The target is UPF0147 protein JW754_03795.

Target sequence: MTDKVKEAIELLEGILNDRGVPRNIKSSIEESMSTLNDPEESENVKLSTVISILDDASNDPNISLYARTKMWDVVSKLEELNR

Starting minibinder sequence: SERIEEVKRELRDRLEEAAEEFRDLGRRYPSPEDLAELAVDVFDAYLVELEDAEDPEDVEEIDEMGKAAYPYFRTRARKRLQ

Predicted starting complex, target first:
Amino acid sequence: MTDKVKEAIELLEGILNDRGVPRNIKSSIEESMSTLNDPEESENVKLSTVISILDDASNDPNISLYARTKMWDVVSKLEELNR
Amino acid sequence: SERIEEVKRELRDRLEEAAEEFRDLGRRYPSPEDLAELAVDVFDAYLVELEDAEDPEDVEEIDEMGKAAYPYFRTRARKRLQ
């Protein structure tokens, strides 16, 4: 497991443990965790896939501003990692 | 109380600057997807929340939200200009 993948997992765990984030968002986080733990994918593909999953999830208009902001924060941080 | 009002004033200025940045981008580069309009709506919502904030903890949470959202929207708005 690379340092970037470890950092991505830590960012996702922060959201997963946040009581203000609804269950359907946590499901997207769990899907992202599964992607990060896939031994058959390259690091860049893993990170790009997770960014896409979370960006799509953040577009749900029923999500509170708080939860959408937390998603945007993680998406931005993952984009910095994937440079 | 004076300290919290000073912090709120400084944060209001930063949130207003962010909203104006995206308002200007939307005016200069209209887009059917309206990313700039969404960004303006988001920062305006943070400003509404800030107006009602009474505790330093609430003000800090709003500050953190603005810092989290700004790079997300800035990156995407600039990609659309390319």

All structures and binding effects here are model predictions, so experiments might show something different.

## Round 1

The binder receives Ala45Glu and Tyr46Leu in helix 2 and Ala68Ile in helix 3. Originally, Ala45 grazes target Leu65, Tyr46 rests on that leucine and hydrogen-bonds to target Thr69, and Ala68 touches target Asp73.

For the binder carrying these mutations, predicted association is favored over the start, and all three are kept. Glu45 and Leu46 both meet target Leu65, while Ile68 spans target Thr69, Trp72 and Asp73. The broader packing may outweigh two lost hydrogen bonds, Tyr46's and a backbone bond between binder Tyr72 and target Ser76.

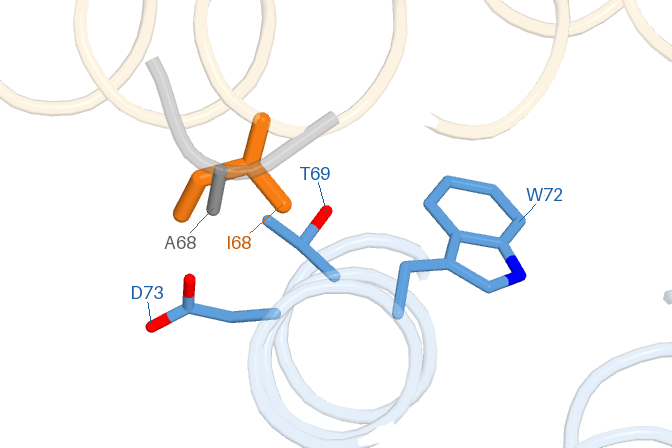
Ala68Ile beside target Thr69, Trp72 and Asp73, with the old side chain gray, the new one orange and target residues blue. Only one of the repeated predictions is pictured each time, with dashes for its possible hydrogen bonds; only those that persist from model to model count as bonds in the text.

## Round 2

Val7Met and Asp24Arg change helix 1 residues with no lasting target contact. Ile68Ala shortens the side chain spanning target Thr69, Trp72 and Asp73, and Thr75Asn replaces a helix 3 residue grazing target Glu79.

Following these mutations, predicted binding is sharply reduced, and they are dropped. No reliable bound arrangement emerges, so contacts cannot show which change is responsible.

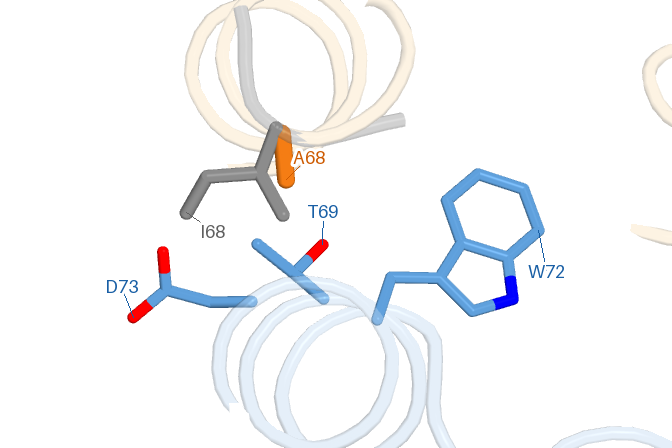
Ile68Ala with target Thr69, Trp72 and Asp73.

## Round 3

This round combines Glu45Ala with Tyr72Trp, Phe73Tyr and Arg76Leu in helix 3. Binder Glu45 touches target Leu65, and Phe73 touches target Trp72. Binder Tyr72 hydrogen-bonds to target Asp55 and lies against target Trp72 and Val75, while Arg76 forms salt bridges with target Asp55 and Glu79.

With these introduced, predicted affinity falls steeply, and the round 1 design stays. The binder cannot be placed with confidence, plausibly because leucine cannot pair with acids and tryptophan lacks tyrosine's hydroxyl.

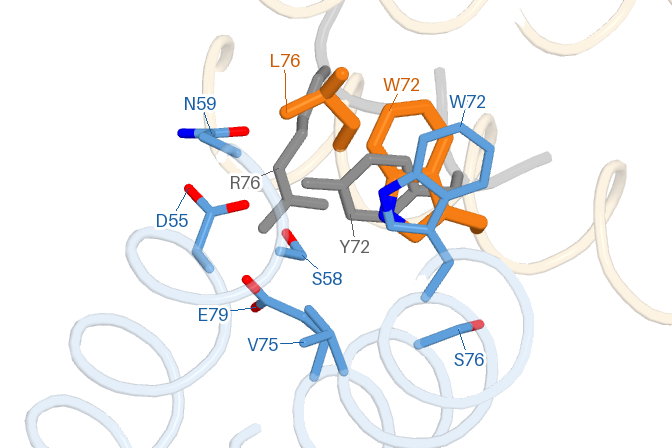
Tyr72Trp and Arg76Leu near target Asp55, Trp72, Val75 and Glu79.

## Round 4

In helix 3, Phe73Met replaces a ring lying against target Trp72, and Lys79Tyr replaces a lysine salt-bridged to target Glu79.

The variant's predicted binding greatly underperforms the best design so far, and neither mutation is kept. Met73 still meets target Trp72, but Tyr79 has no stable partner. The lost charge pair is a likely cause, though methionine may also pack less well than a ring.

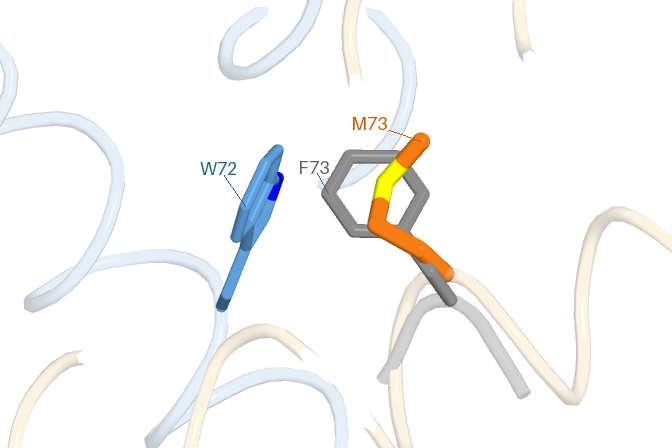
Phe73Met beside target Trp72.

## Round 5

Glu45Asp and Met65Ile alter two binder residues touching target Leu65, with Met65 also reaching target Thr69 from helix 3. Tyr72Asp and Phe73Ala replace both rings against target Trp72.

Swapped into the best design so far, these changes severely impair predicted binding and are discarded. The model finds no convincing complex. Removing both rings probably uncovers the target's tryptophan, and Asp72 may repel target Asp55.

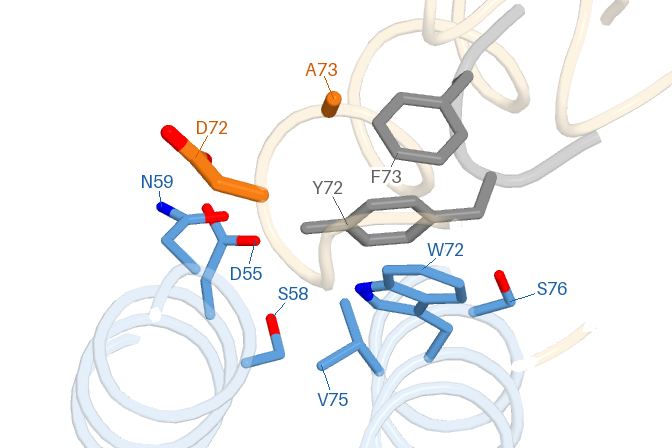
Tyr72Asp and Phe73Ala, overlaid on the earlier design's pose, near target Asp55, Trp72 and Val75.

## Round 6

The mutations are Glu45Leu, at a contact with target Leu65; Tyr72Phe and Phe73Ile, at contacts with target Trp72; and Arg76Pro, at the bridge to target Asp55 and Glu79.

For this binder, predicted association is strongly disfavored relative to the best design so far, so nothing carries forward. Its placement is uncertain. Proline removes the charge and may distort helix 3, while phenylalanine cannot make tyrosine's hydrogen bond.

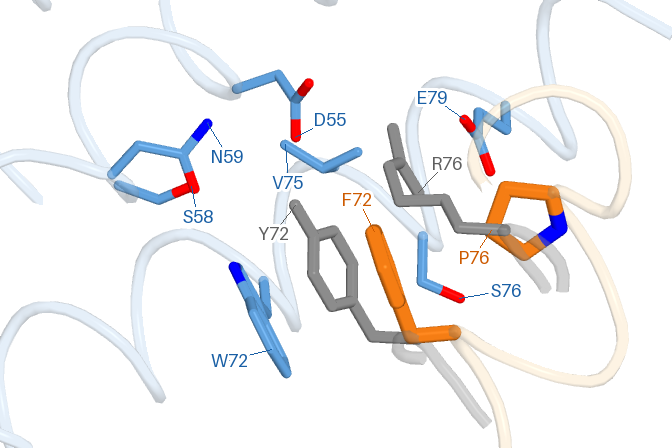
Tyr72Phe and Arg76Pro with target Asp55, Trp72 and Glu79.

## Round 7

Leu46Tyr and Glu49Ile change helix 2 residues that respectively contact and graze target Leu65. Thr75Lys alters a faint contact with target Glu79, and Arg76Tyr replaces the partner of target Asp55 and Glu79.

Following these mutations, computed binding is greatly reduced, and the set is dropped. There is no dependable pose to inspect, but losing the arginine's salt bridges is a reasonable suspect.

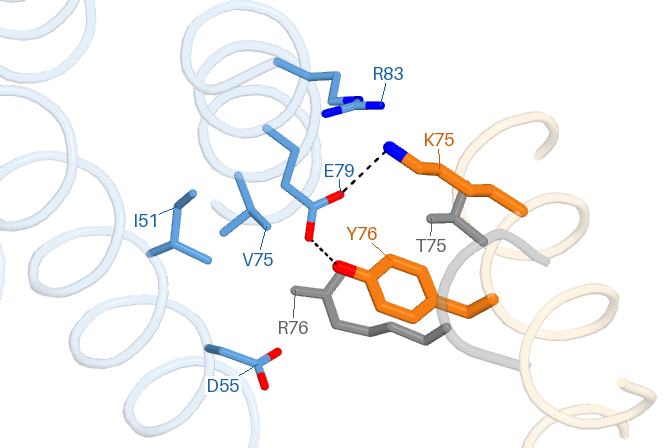
Arg76Tyr and Thr75Lys near target Asp55, Glu79 and Arg83.

## Round 8

Met65Asn, Tyr72Trp and Arg76Tyr run along helix 3. The methionine covers target Leu65 and Thr69, while the tyrosine and arginine both engage target Asp55.

With all three introduced, expected affinity falls sharply, and none is retained. The binding geometry is unresolved. Replacing both polar partners of target Asp55 may be costly, as may shortening the methionine.

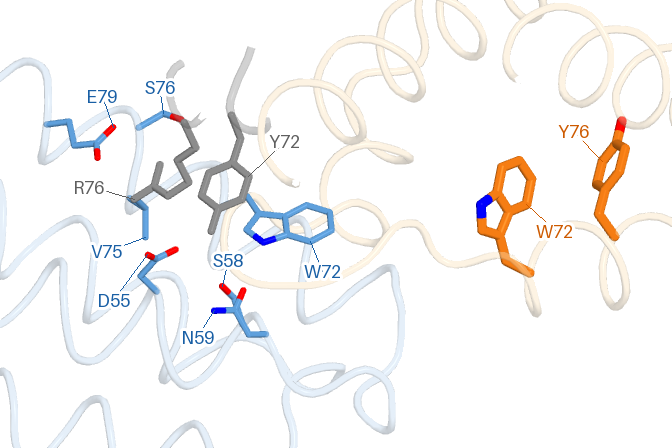
Tyr72Trp and Arg76Tyr, overlaid on the earlier design's pose, with target Asp55, Trp72 and Glu79.

## Round 9

Tyr72Glu and Arg76Ile change only the two binder residues that share target Asp55, one by a hydrogen bond and the other by a salt bridge.

This variant's modelled binding falls far short of the best design so far, and it is set aside. No trustworthy pose results. Adding an acid while removing a positive charge probably suits this acidic patch poorly, though the two effects cannot be separated.

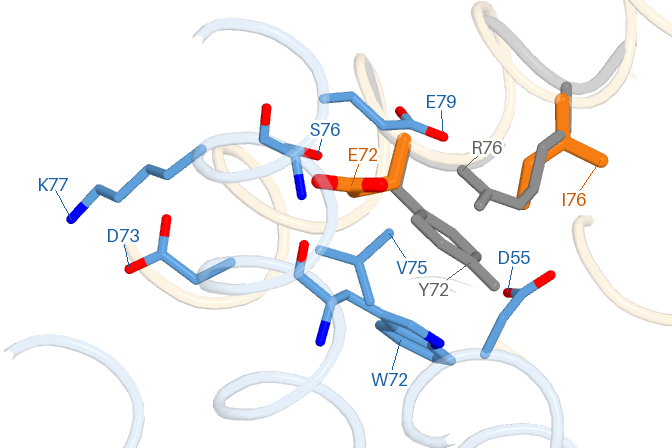
Tyr72Glu and Arg76Ile, overlaid on the earlier design's pose, near target Asp55, Trp72 and Glu79.

## Round 10

Leu46Ile, Tyr72Asp, Phe73Met and Lys79His replace binder residues whose partners include target Leu65, Asp55, Trp72 and Glu79, respectively.

Placed in the best design so far, they heavily impair predicted binding and are rejected. The new contacts cannot be read reliably. An acid at binder position 72 may again face repulsion, and histidine, mostly neutral, is a poor salt-bridge substitute for lysine.

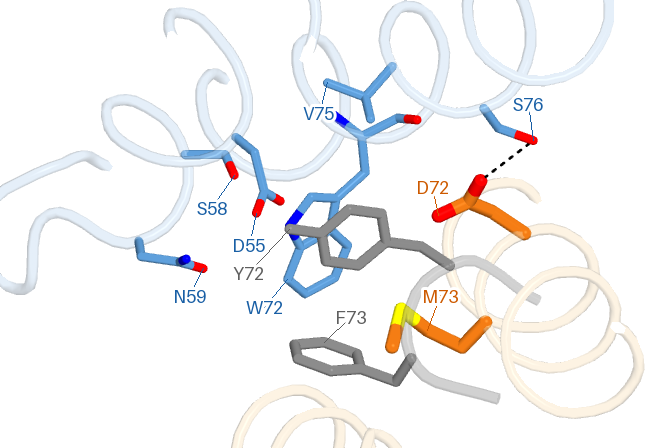
Tyr72Asp and Phe73Met with target Asp55, Trp72 and Val75.

## Round 11

Asp34Ser changes a helix 2 residue without a regular target partner. Met65Gln alters the contact with target Leu65 and Thr69, and Ile68Ala the one with target Thr69, Trp72 and Asp73.

For this binder, predicted association is on par with the best design so far, which stays in place. Gln65 keeps target Thr69, Ala68 keeps target Thr69 and Asp73, and binder Glu61 settles against target Tyr66, perhaps offsetting the lost packing. Ile68Ala is tolerated here, suggesting that it does not explain round 2 alone.

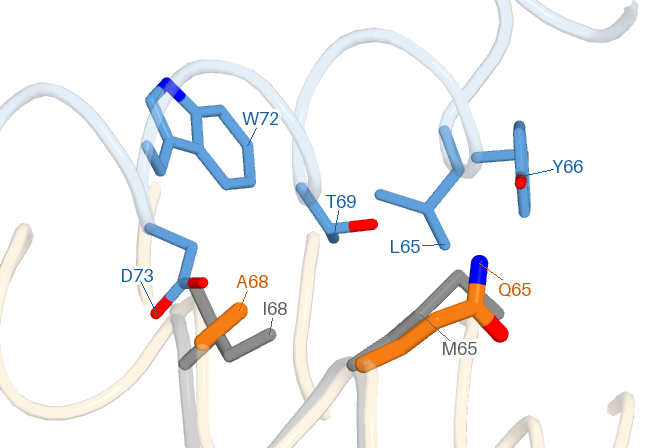
Ile68Ala and Met65Gln beside target Leu65, Tyr66, Thr69, Trp72 and Asp73.

## Round 12

In helix 3, Glu61Gln neutralizes a residue skimming target Tyr66, and Arg78Glu reverses a charge with no sustained target contact.

Following these mutations, predicted binding is enhanced, and both carry forward. Binder Gln61 and Met65 now lie against target Tyr66, while Glu78 stays unengaged. A neutral amide may sit more comfortably by the ring, although the charge reversal could also contribute.

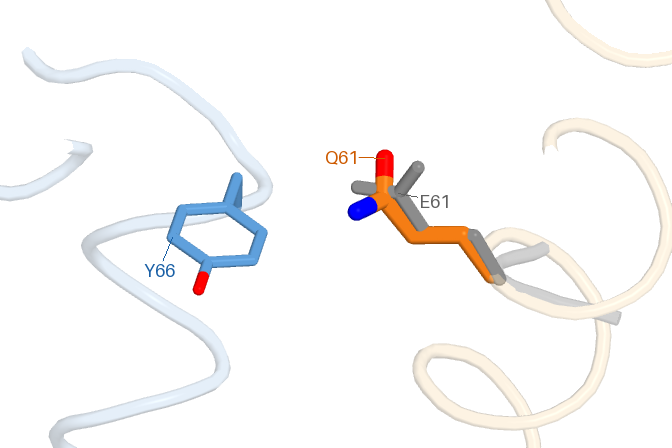
Glu61Gln beside target Tyr66.

## Round 13

Met65Asn replaces the side chain covering target Leu65, Tyr66 and Thr69, and Ile68Tyr the one across target Thr69, Trp72 and Asp73.

With this pair introduced, computed affinity plunges, and the round 12 design stands. The complex is too uncertain to assign contacts. Asparagine may be too short and polar for its patch, and tyrosine may crowd the middle of the interface.

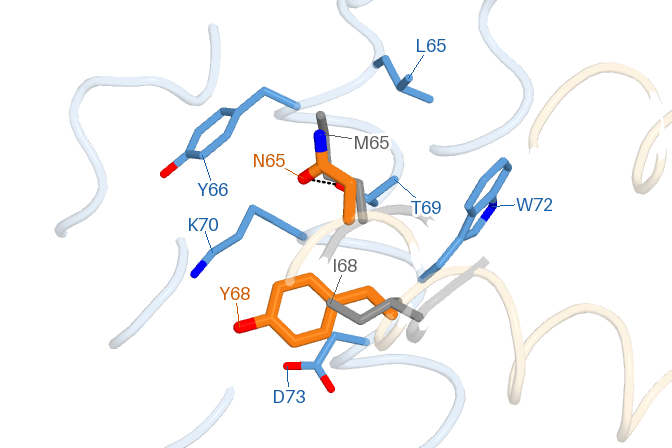
Ile68Tyr and Met65Asn near target Leu65, Tyr66, Thr69, Trp72 and Asp73.

## Round 14

Glu49Tyr changes a residue grazing target Leu65. Gln61Glu and Met65Thr alter both partners of target Tyr66, and Phe73Ile replaces a ring against target Trp72.

The variant's predicted binding underperforms the best design so far, and it is not kept. Glu61 disengages, Thr65 retains only target Thr69, and binder Lys79 loses its salt bridge. Tyr49 remains marginal, while binder Ile73 and now Leu38 touch target Trp72. Uncovering target Tyr66 and losing the charge pair may explain the decline.

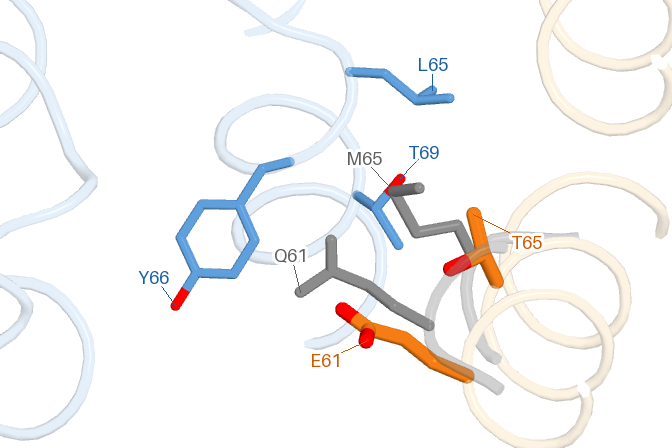
Met65Thr and Gln61Glu with target Leu65, Tyr66 and Thr69.

## Round 15

Ala18Gly, Phe43Tyr and Pro71Thr, in helices 1, 2 and 3 respectively, change residues without stable target contacts. Arg76Lys replaces the side chain bridging target Asp55 and Glu79.

Swapped into the best design so far, these changes boost predicted binding and are all kept. Lys76 preserves both salt bridges, suggesting that either positive side chain serves, and Thr71 just brushes target Ser76. The contacts do not explain the gain, though removing proline may steady helix 3.

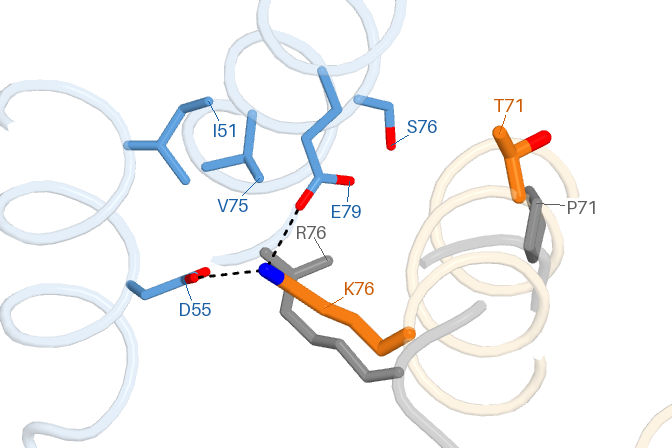
Arg76Lys and Pro71Thr near target Asp55, Ser76 and Glu79.

## Round 16

Pro32Ala changes a loop residue with no steady partner, and Val42Thr a helix 2 residue against target Leu65 and Trp72. In helix 3, Ala69Thr alters a contact with target Trp72, and Thr75Ile a faint one with target Glu79.

For the binder carrying all four, predicted association is favored over the best design so far, and they are kept. Ile75 nestles against target Ser76 and Glu79, and binder Lys79 adds packing to its salt bridge. Thr42 retains only target Trp72, while binder Thr69 merely skims target Thr69 and Trp72. Closer packing around target Glu79 may outweigh those losses.

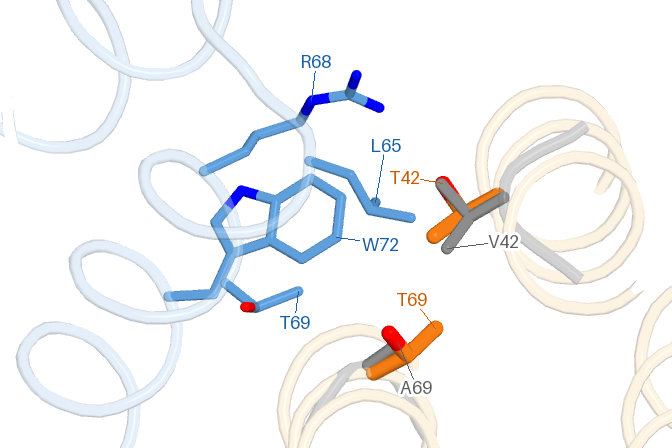
Val42Thr and Ala69Thr with target Leu65, Arg68, Thr69 and Trp72.

## What the predictions favor

The best design overall is that of round 16, which also inherits the mutations of rounds 1, 12 and 15. Its predicted binding is far better than the start's, and its interface is modelled with confidence.

Final sequence: SERIEEVKRELRDRLEEGAEEFRDLGRRYPSAEDLAELAVDTYDELLVELEDAEDPEDVEQIDEMGKITYTYFRIKAEKRLQ

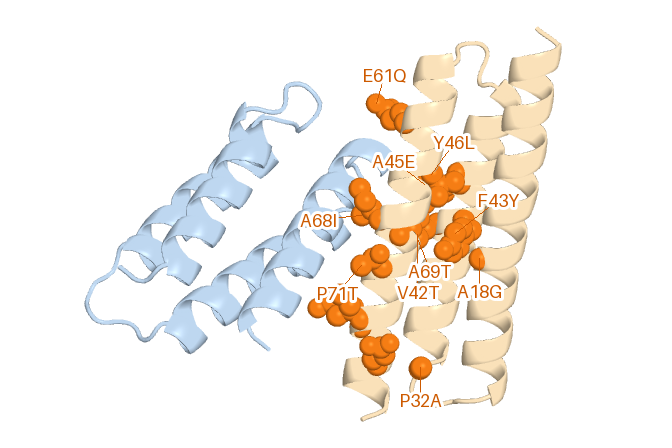
The final complex, with the target pale blue, the binder pale orange and side chains that differ from the start as orange spheres.

The predictions favor an interface carried mainly by binder helix 3, although mutations always come in groups, so individual preferences are inferences. At its center, aromatic Tyr72 and Phe73 join Ile68 and Thr42 around target Trp72, and the tyrosine also hydrogen-bonds to target Asp55.

At one end, target Leu65 and Tyr66 favor packing from uncharged binder residues: Leu46, Gln61 and a long, flexible Met65. Nearby, binder Glu45 forms a salt bridge with target Arg68. At the other end, target Asp55 and Glu79 favor lysine or arginine at binder position 76 and lysine at 79, with Ile75 packing alongside.

The predictions disfavor combinations that remove either positive charge, put an acid at binder position 72, replace Tyr72 or Phe73, or pair a short polar residue at binder position 65 with a bulky ring at 68.